A serine at the start of a helix, with a patch of isoleucines beside it, marks the site on this target, a phosphopantetheine-binding protein from Eubacteriales.

The target sequence, which may be one domain of the protein, is: MLNDDKKCEVTESCQLSTTEQELIKIWGEDQIFDSDAIQVNDNFFELGGNSIIAIKIIVRIKTYFGIALSPKILFEAPTVAELATVVDRLIGPSDNLNKDEVREEFEI

The starting design, a minibinder of 82 residues, is: SSDEALAAAEKAFNDAAGIAIIIIMDNPDAEDSEEYRRLLREIRRLAKFVTKKTIEEAKEVAEEVGAEKLIEIFEEYIEELS

Folding the sequences together gives this model.
């Protein structure tokens, strides 16, 4: 365990990034998950996620962030924190990332 | 126990249907694959044990991603339950 400032319970900051906040909203849409109970390190599949829900989330990510992800990403990055890192890499520090350029890198 | 059986069937249906949609999203030509055909057989079998609402929700997801063959298949299953 690192002696860093990222421990959520007792550290200096346990703030959600903008992307993490939006992902929690996306995960909570249509009452799929209880948005008040979602924590950034909760595993999508342990919360009761399935492959249909994974596709819904990816479609919503495309709608909201303008980026296309394969639903397979939720098997590799199944938490809000991990998924937010993937999303942030594709959109950059703001909304000025060109999704077409990044999409070619993730094309399977 | 019957509630448990329904929940298990719906979980299995949603996983099989979702994986089939994901396969087609990744490679539209994969409908000839053994994996895809096995999933379709499993989806067909499970469709008899799940609610019409569950099949309708899978169809909506197929519609969102443009998985046209699966949309037709789910419509057929919904008609059979009607």
């Amino acid at each position: 365990m690192l002696n860093d400032d990222k421990k959520c319970e007792v550290t200096e900051s346990c703030q959600l990034s903008t992307t993490e906040q939006e992902l929690i909203k996306i995960w909570g849409e249509d009452q799929i998950f209880d948005s008040d109970a979602i924590q950034v390190n909760d595993n999508f599949f342990e919360l009761g996620g399935n492959s249909i829900i994974a596709i819904k989330i990816i479609v919503r990510i495309k709608t909201y962030f303008g980026i296309a992800l394969s639903p397979k990403i939720l098997f590799e990055a199944p938490t809000v924190a991990e998924l937010a890192t993937v999303v942030d890499r594709l959109i950059g520090p703001s909304d000025n990332l060109n999704k077409d350029e990044v999409r070619e890198e993730f094309e399977i | 126990s019957s509630d448990e059986a329904l929940a298990a069937a719906e979980k299995a249906f949603n996983d099989a249907a979702g994986i089939a949609i994901i396969i087609i999203m990744d490679n539209p030509d994969a409908e000839d694959s053994e994996e895809y055909r096995r999933l379709l057989r499993e989806i067909r079998r499970l469709a008899k044990f799940v609610t019409k609402k569950t099949i309708e929700e899978a169809k909506e997801v197929a519609e969102e991603v443009g998985a046209e063959k699966l949309i037709e298949i789910f419509e057929e299953y919904i008609e059979e339950l009607s």

The binder meets the site with its first and fourth helices. On the first, Asn14 rests against target Asn50 and Ile52, and Asp15 hydrogen-bonds to the backbone of that serine, Ser51. Binder Ile21, Ile22 and Met25 together cover target Ile55, Pro71 and Lys72, and binder Asp26 forms a salt bridge with the lysine. On the fourth helix, Val61 contacts target Ile52, Ile55 and Lys56, while Glu64 lies against target Val59. All structures here are predicted, and every outcome is a computational model's assessment of them rather than a measurement.

The first mutant changes Leu70 to Ala and Glu79 to Lys, both in the binder's fifth helix and without stable contact with the target. It comes out ahead of the starting design in the prediction and becomes the running best. Neither new residue engages the target, so the contacts do not explain the gain.

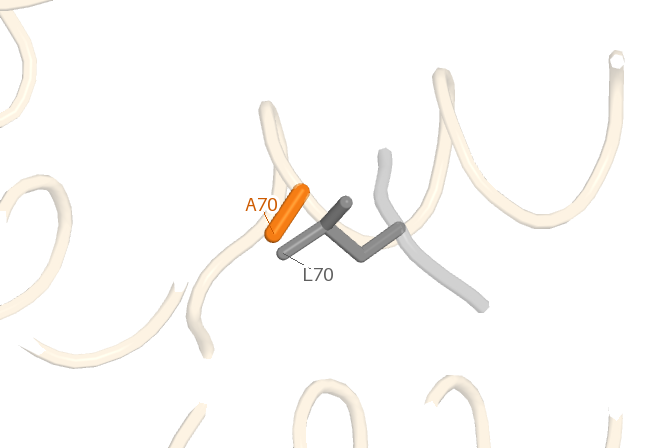
Leu70 to Ala, with the old side chain gray and the new one orange; target residues, blue in close-ups, are too distant to appear here. Each close-up shows one of several predicted models, with close polar atoms joined by dashes; a bond that most other predictions lack is treated as absent in the text.

The next mutant adds Ala67 to Val, in a loop, and Tyr77 to Leu, in the fifth helix, again at binder positions outside the interface. The predicted effect is positive, and both changes are carried forward. The new side chains also stay clear of the target, so any benefit presumably arises within the binder's own fold.

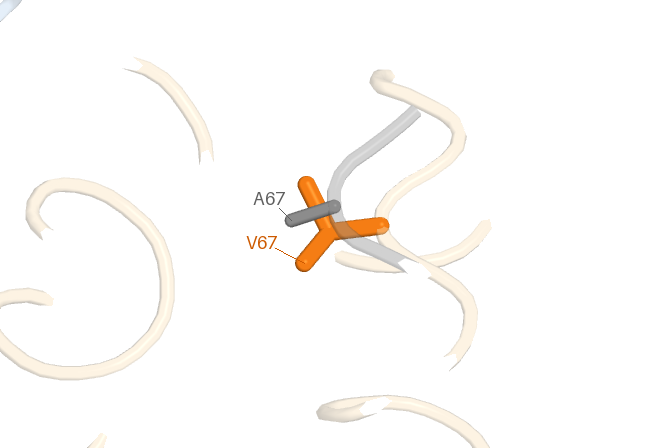
Ala67 to Val, with no target residue near enough to draw.

Arg37 to Gln, away from the interface in the third helix, is paired with Val65 to Ala, where the valine grazes target Ile55 and Val59. This mutant scores below the running best. Ala65 still grazes both, and binder Met25 gains target Ile55, but binder Asn14 and Asp15 lose target Asn50, and the hydrogen bond to the Ser51 backbone disappears. That loosening may account for the decline, though it cannot be assigned to either change.

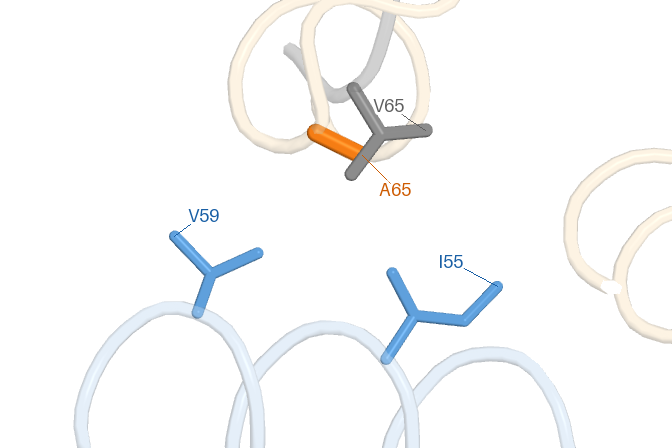
Val65 to Ala beside target Ile55 and Val59.

Another mutant combines Arg44 to Tyr with Ala58 to Val. The arginine has no lasting target contact, and the alanine only brushes target Ile52. By the model, the result is far less likely to bind. Val58 presses against Ile52, the binder shifts, and its Asn14 and Asp15 lose their packing against the target. Crowding at position 58 or an indirect effect of Tyr44 could contribute, but the two are not separated here.

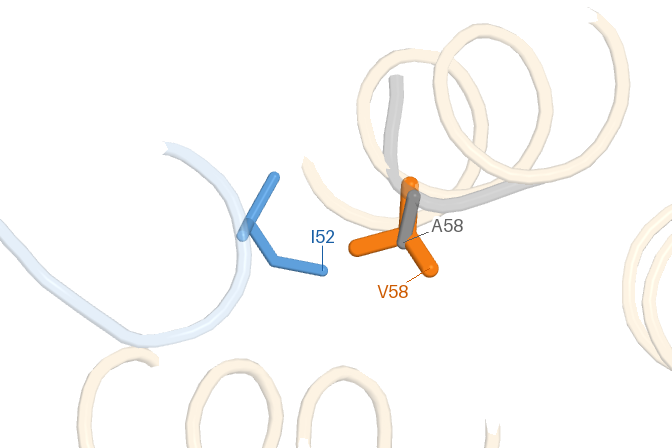
Ala58 to Val beside target Ile52.

Ile22 to Thr and Val61 to Leu alter two binder residues that share target Ile55, the first also touching Pro71 and Lys72, the second Ile52 and Lys56. The predicted effect is strongly negative. Leu61 keeps the valine's partners, but Thr22 no longer reaches Ile55, and binder Asn14 and Asp15 come away from target Asn50. A shorter, more polar side chain probably covers this hydrophobic patch less well, although the leucine may also have a cost.

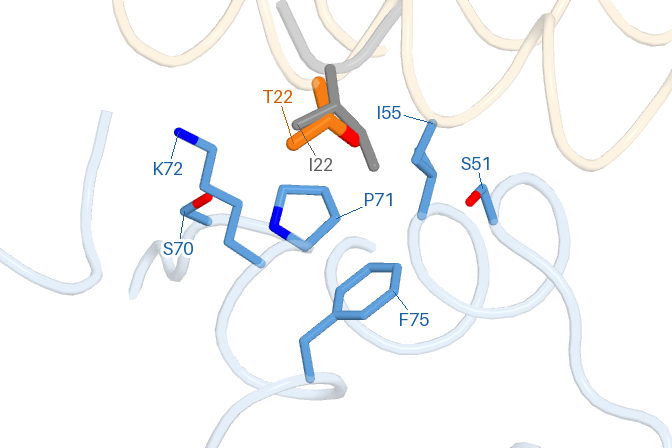
Ile22 to Thr among target Ile55, Pro71, Lys72 and their neighbours.

The same positions change again in Ile22 to Met and Val61 to Ile, joined by Glu64 to Trp at the contact with target Val59. The mutant falls far behind in the prediction. Met22 retains target Ile55 and Pro71, loses Lys72 and gains Ser51 and Phe75. Ile61 keeps the existing partners, and Trp64 adds target Lys56. Wider contact thus brings no advantage, perhaps because the new side chains fit the surface less comfortably.

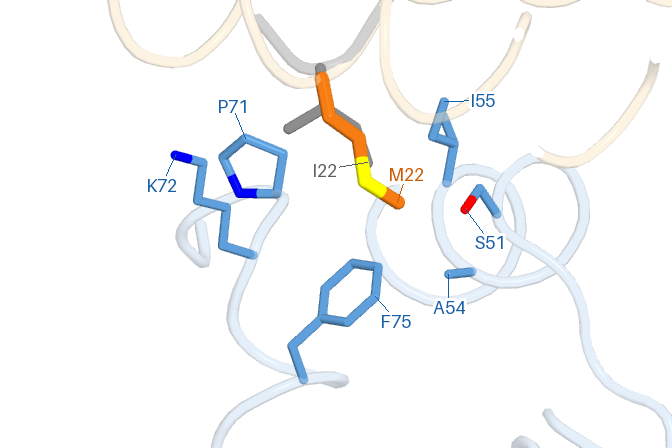
Ile22 to Met with target residues including Ser51, Ile55, Pro71 and Phe75.

In the first helix, Asn14 to Asp, Asp15 to Phe and Ala17 to Val are made together. The original residues face target Asn50, Ser51 and Ile52, with Asp15 supplying hydrogen bonds and Ala17 only a glancing touch. The mutant scores far below the running best, and the model cannot place it reliably on the target. A carboxylate suits the exposed backbone amides at the start of a helix, whereas a phenyl ring cannot replace that bonding, which is one plausible cause.

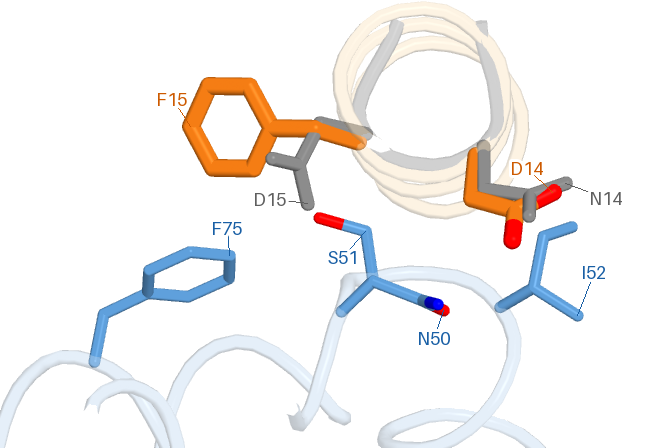
Asp15 to Phe and Asn14 to Asp, laid onto the earlier pose, with target Asn50, Ser51, Ile52 and Phe75.

Met25 to Leu, Ala58 to Glu and Val61 to Thr replace, respectively, a contact with target Pro71, a light touch on Ile52 and the packing against Ile52, Ile55 and Lys56. Binding becomes far less likely, by the model, and no dependable arrangement of the complex emerges. Placing a charge and a hydroxyl beside the target's isoleucines may be costly, since these offer no polar partner in exchange for water.

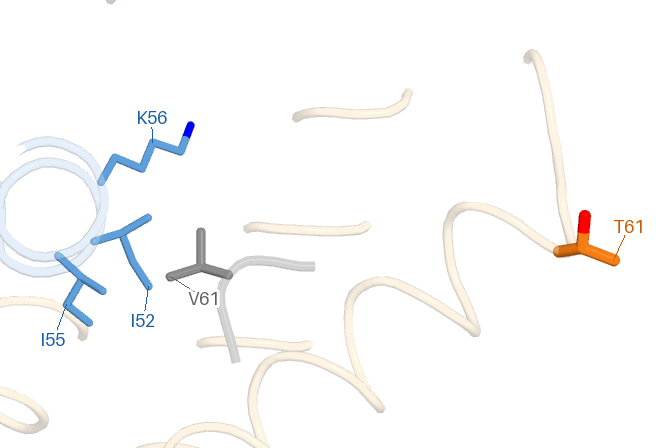
Val61 to Thr, laid onto the earlier pose, with target Ile52, Ile55 and Lys56.

The following mutant carries Asn14 to Tyr beside target Asn50 and Ile52, Asp26 to Glu at the salt bridge with target Lys72, and Val61 to Ala over the isoleucine patch. It scores about level with the running best and is not carried forward. Tyr14 keeps the asparagine's partners, and Glu26 preserves the salt bridge while hydrogen-bonding to target Ser70. Ala61 holds only target Ile52, but binder Val65 now packs against target Ile55. The changes may each be mild, or their effects may cancel.

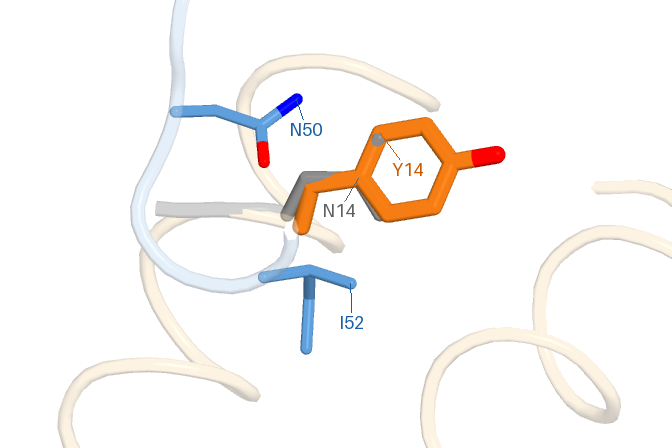
Asn14 to Tyr beside target Asn50 and Ile52.

Glu57 to Gln, at a position with no persistent contact, accompanies Val61 to Gln, again over target Ile52, Ile55 and Lys56. The predicted effect is large and negative, and the binder's placement becomes uncertain. The polar amide at position 61 is the likelier cause, in keeping with the threonine mutant, though neither substitution is tested alone.

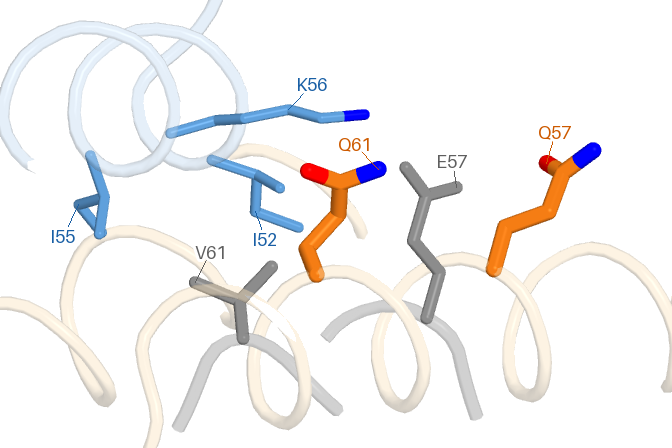
Val61 to Gln and Glu57 to Gln with target Ile52, Ile55 and Lys56.

Asp15 to Ser replaces the binder residue bonded to target Ser51, while Ile19 to Arg and Ala58 to Gly replace residues that skim target Ser51 and Ile52, respectively. Together they come out far behind in the prediction. Arg19 and Gly58 remain marginal contacts, and Ser15 only brushes target Asn50 and Ser51, without the hydrogen bonds. Serine is probably too short, and lacks the charge, to stand in for aspartate, and glycine may also weaken the fourth helix.

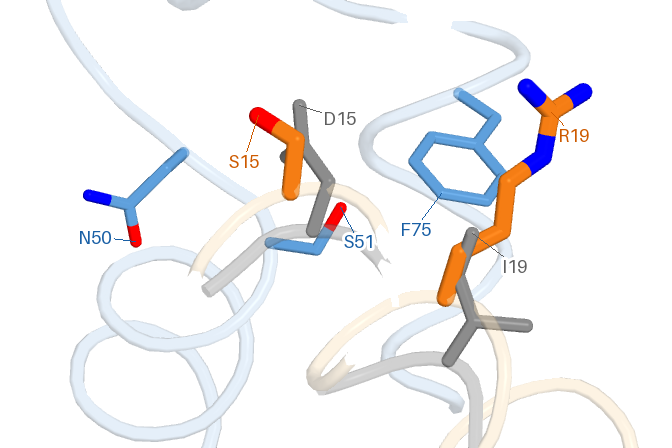
Asp15 to Ser and Ile19 to Arg near target Asn50, Ser51 and Phe75.

Ile19 to Gln revisits that light contact with target Ser51, alongside Ile71 to Val and Leu81 to Ala, both off the interface in the binder's fifth helix. This mutant scores above the running best and replaces it. Gln19 still only skims Ser51, and the other two make no stable contact, leaving the gain unexplained by their contacts.

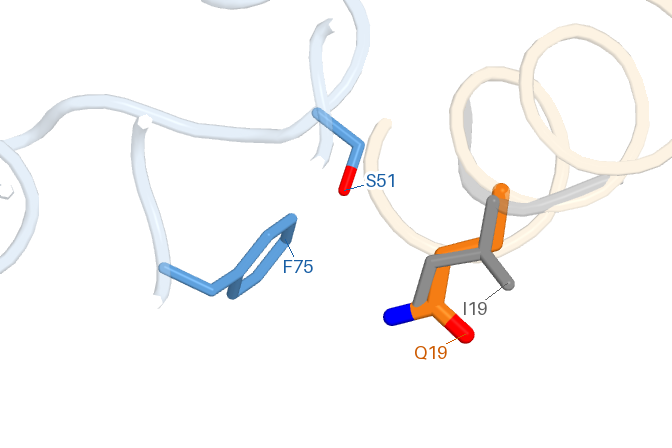
Ile19 to Gln near target Ser51 and Phe75.

On this new background, Leu39 to Asn changes a third-helix residue with no target partner, and Val65 to Ala again trims the side chain near target Ile55 and Val59. The mutant is less likely to bind, by the model. Ala65 keeps its faint contacts, and binder Met25 again gains target Ile55. These contacts give no clear reason, although replacing leucine with asparagine could unsettle the binder's helix.

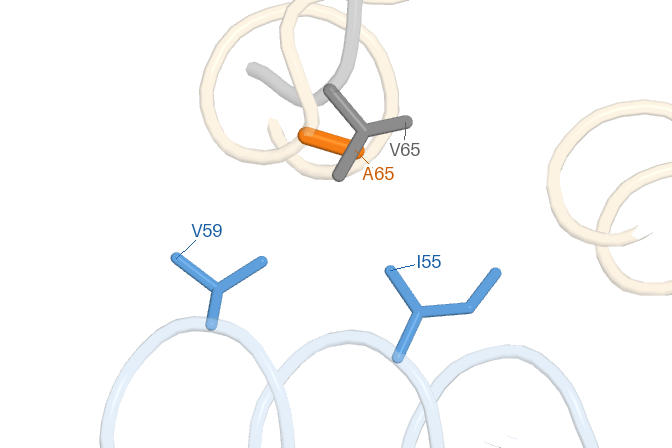
Val65 to Ala with target Ile55 and Val59.

Asp15 to Lys, Gly18 to Asn and Asp26 to Ala all fall in the binder's first helix. Asp15 bonds to target Ser51, Gly18 lightly touches target Ser51, Ile52 and Ile55, and Asp26 pairs with target Ser70 and Lys72. The mutant scores far below the running best, with no reliable placement on the target. Losing both carboxylates probably removes the polar anchors, and asparagine may not fit where glycine sits.

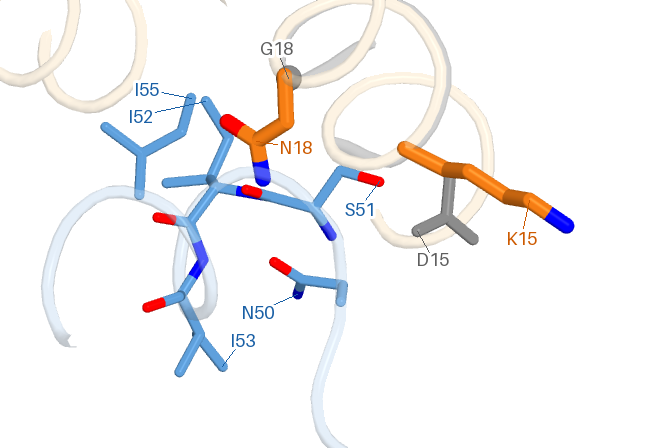
Gly18 to Asn and Asp15 to Lys, laid onto the earlier pose, with target Asn50, Ser51, Ile52, Ile53 and Ile55.

Glu4 to Ala, outside the interface, is then combined with Ala58 to Val and Val65 to Ala, at the binder's light contacts with target Ile52 and with Ile55 and Val59. The predicted effect is roughly neutral, and the running best stands. This time Val58 only brushes Ile52. Binder Met25 gains target Ile55, while the Asp15 bond to target Ser51 is lost, as is the packing of binder Asn14 against target Asn50 and of Asp26 against target Lys72. The two fourth-helix changes seem tolerable here, possibly because one removes bulk as the other adds it.

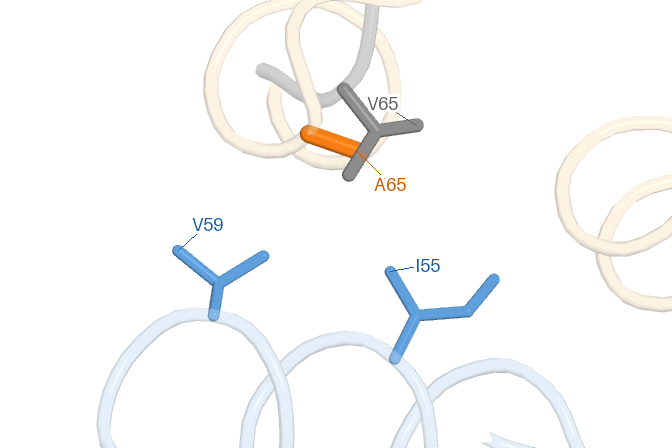
Val65 to Ala next to target Ile55 and Val59.

Lys11 to Arg changes a residue that grazes target Gly49, and Ile21 to Ser one that rests on target Ile55. The pair comes out far behind in the prediction. Arg11 has no lasting partner, and Ser21 scarcely reaches Ile55. Binder Val65 now packs against that isoleucine and Asp15 gains a hydrogen bond to target Ser51, while Asn14 leaves target Asn50. The loss of hydrophobic bulk at position 21 is the more plausible cause.

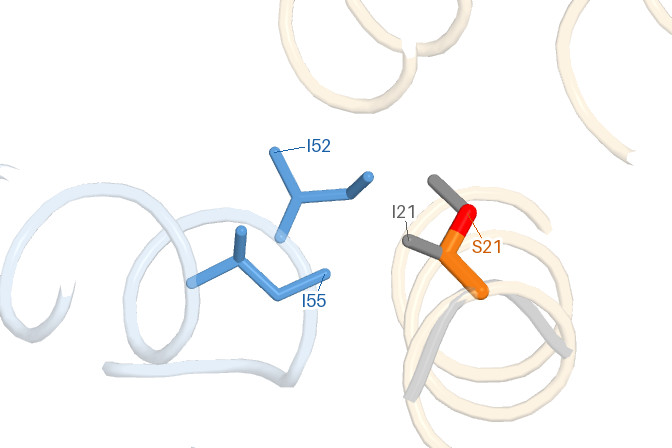
Ile21 to Ser beside target Ile52 and Ile55.

The best design overall carries Ile19 to Gln, Ala67 to Val, Leu70 to Ala, Ile71 to Val, Tyr77 to Leu, Glu79 to Lys and Leu81 to Ala. It scores far above the starting design, and its interface is confidently predicted.

Its sequence is: SSDEALAAAEKAFNDAAGQAIIIIMDNPDAEDSEEYRRLLREIRRLAKFVTKKTIEEAKEVAEEVGVEKAVEIFEELIKEAS

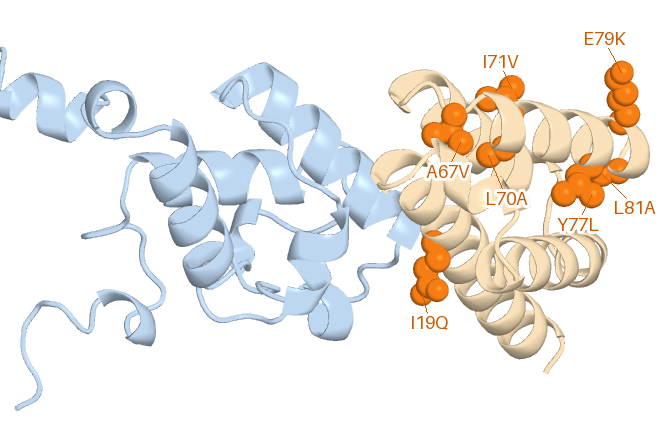
The final complex, with the target pale blue, the binder pale orange and side chains that differ from the start as orange spheres.

The predictions favor a binder that covers target Ile52, Ile55 and Pro71 with well-fitting hydrophobic side chains: isoleucine at binder positions 21 and 22, methionine at 25 and valine at 61, where alanine is tolerated in one combination. Carboxylates flank this patch, Asp15 facing the backbone of target Ser51 and aspartate or perhaps glutamate at 26 facing target Ser70 and Lys72, while binder Asn14 and Glu64 line the rim. Because changes always come in groups, the warnings are inferences, but the model disfavors mutants with polar residues at 21, 22 or 61, extra bulk at 18 or 61, or a replacement for Asp15. It favors keeping these central residues and refining the binder at the edge of the interface and beyond it.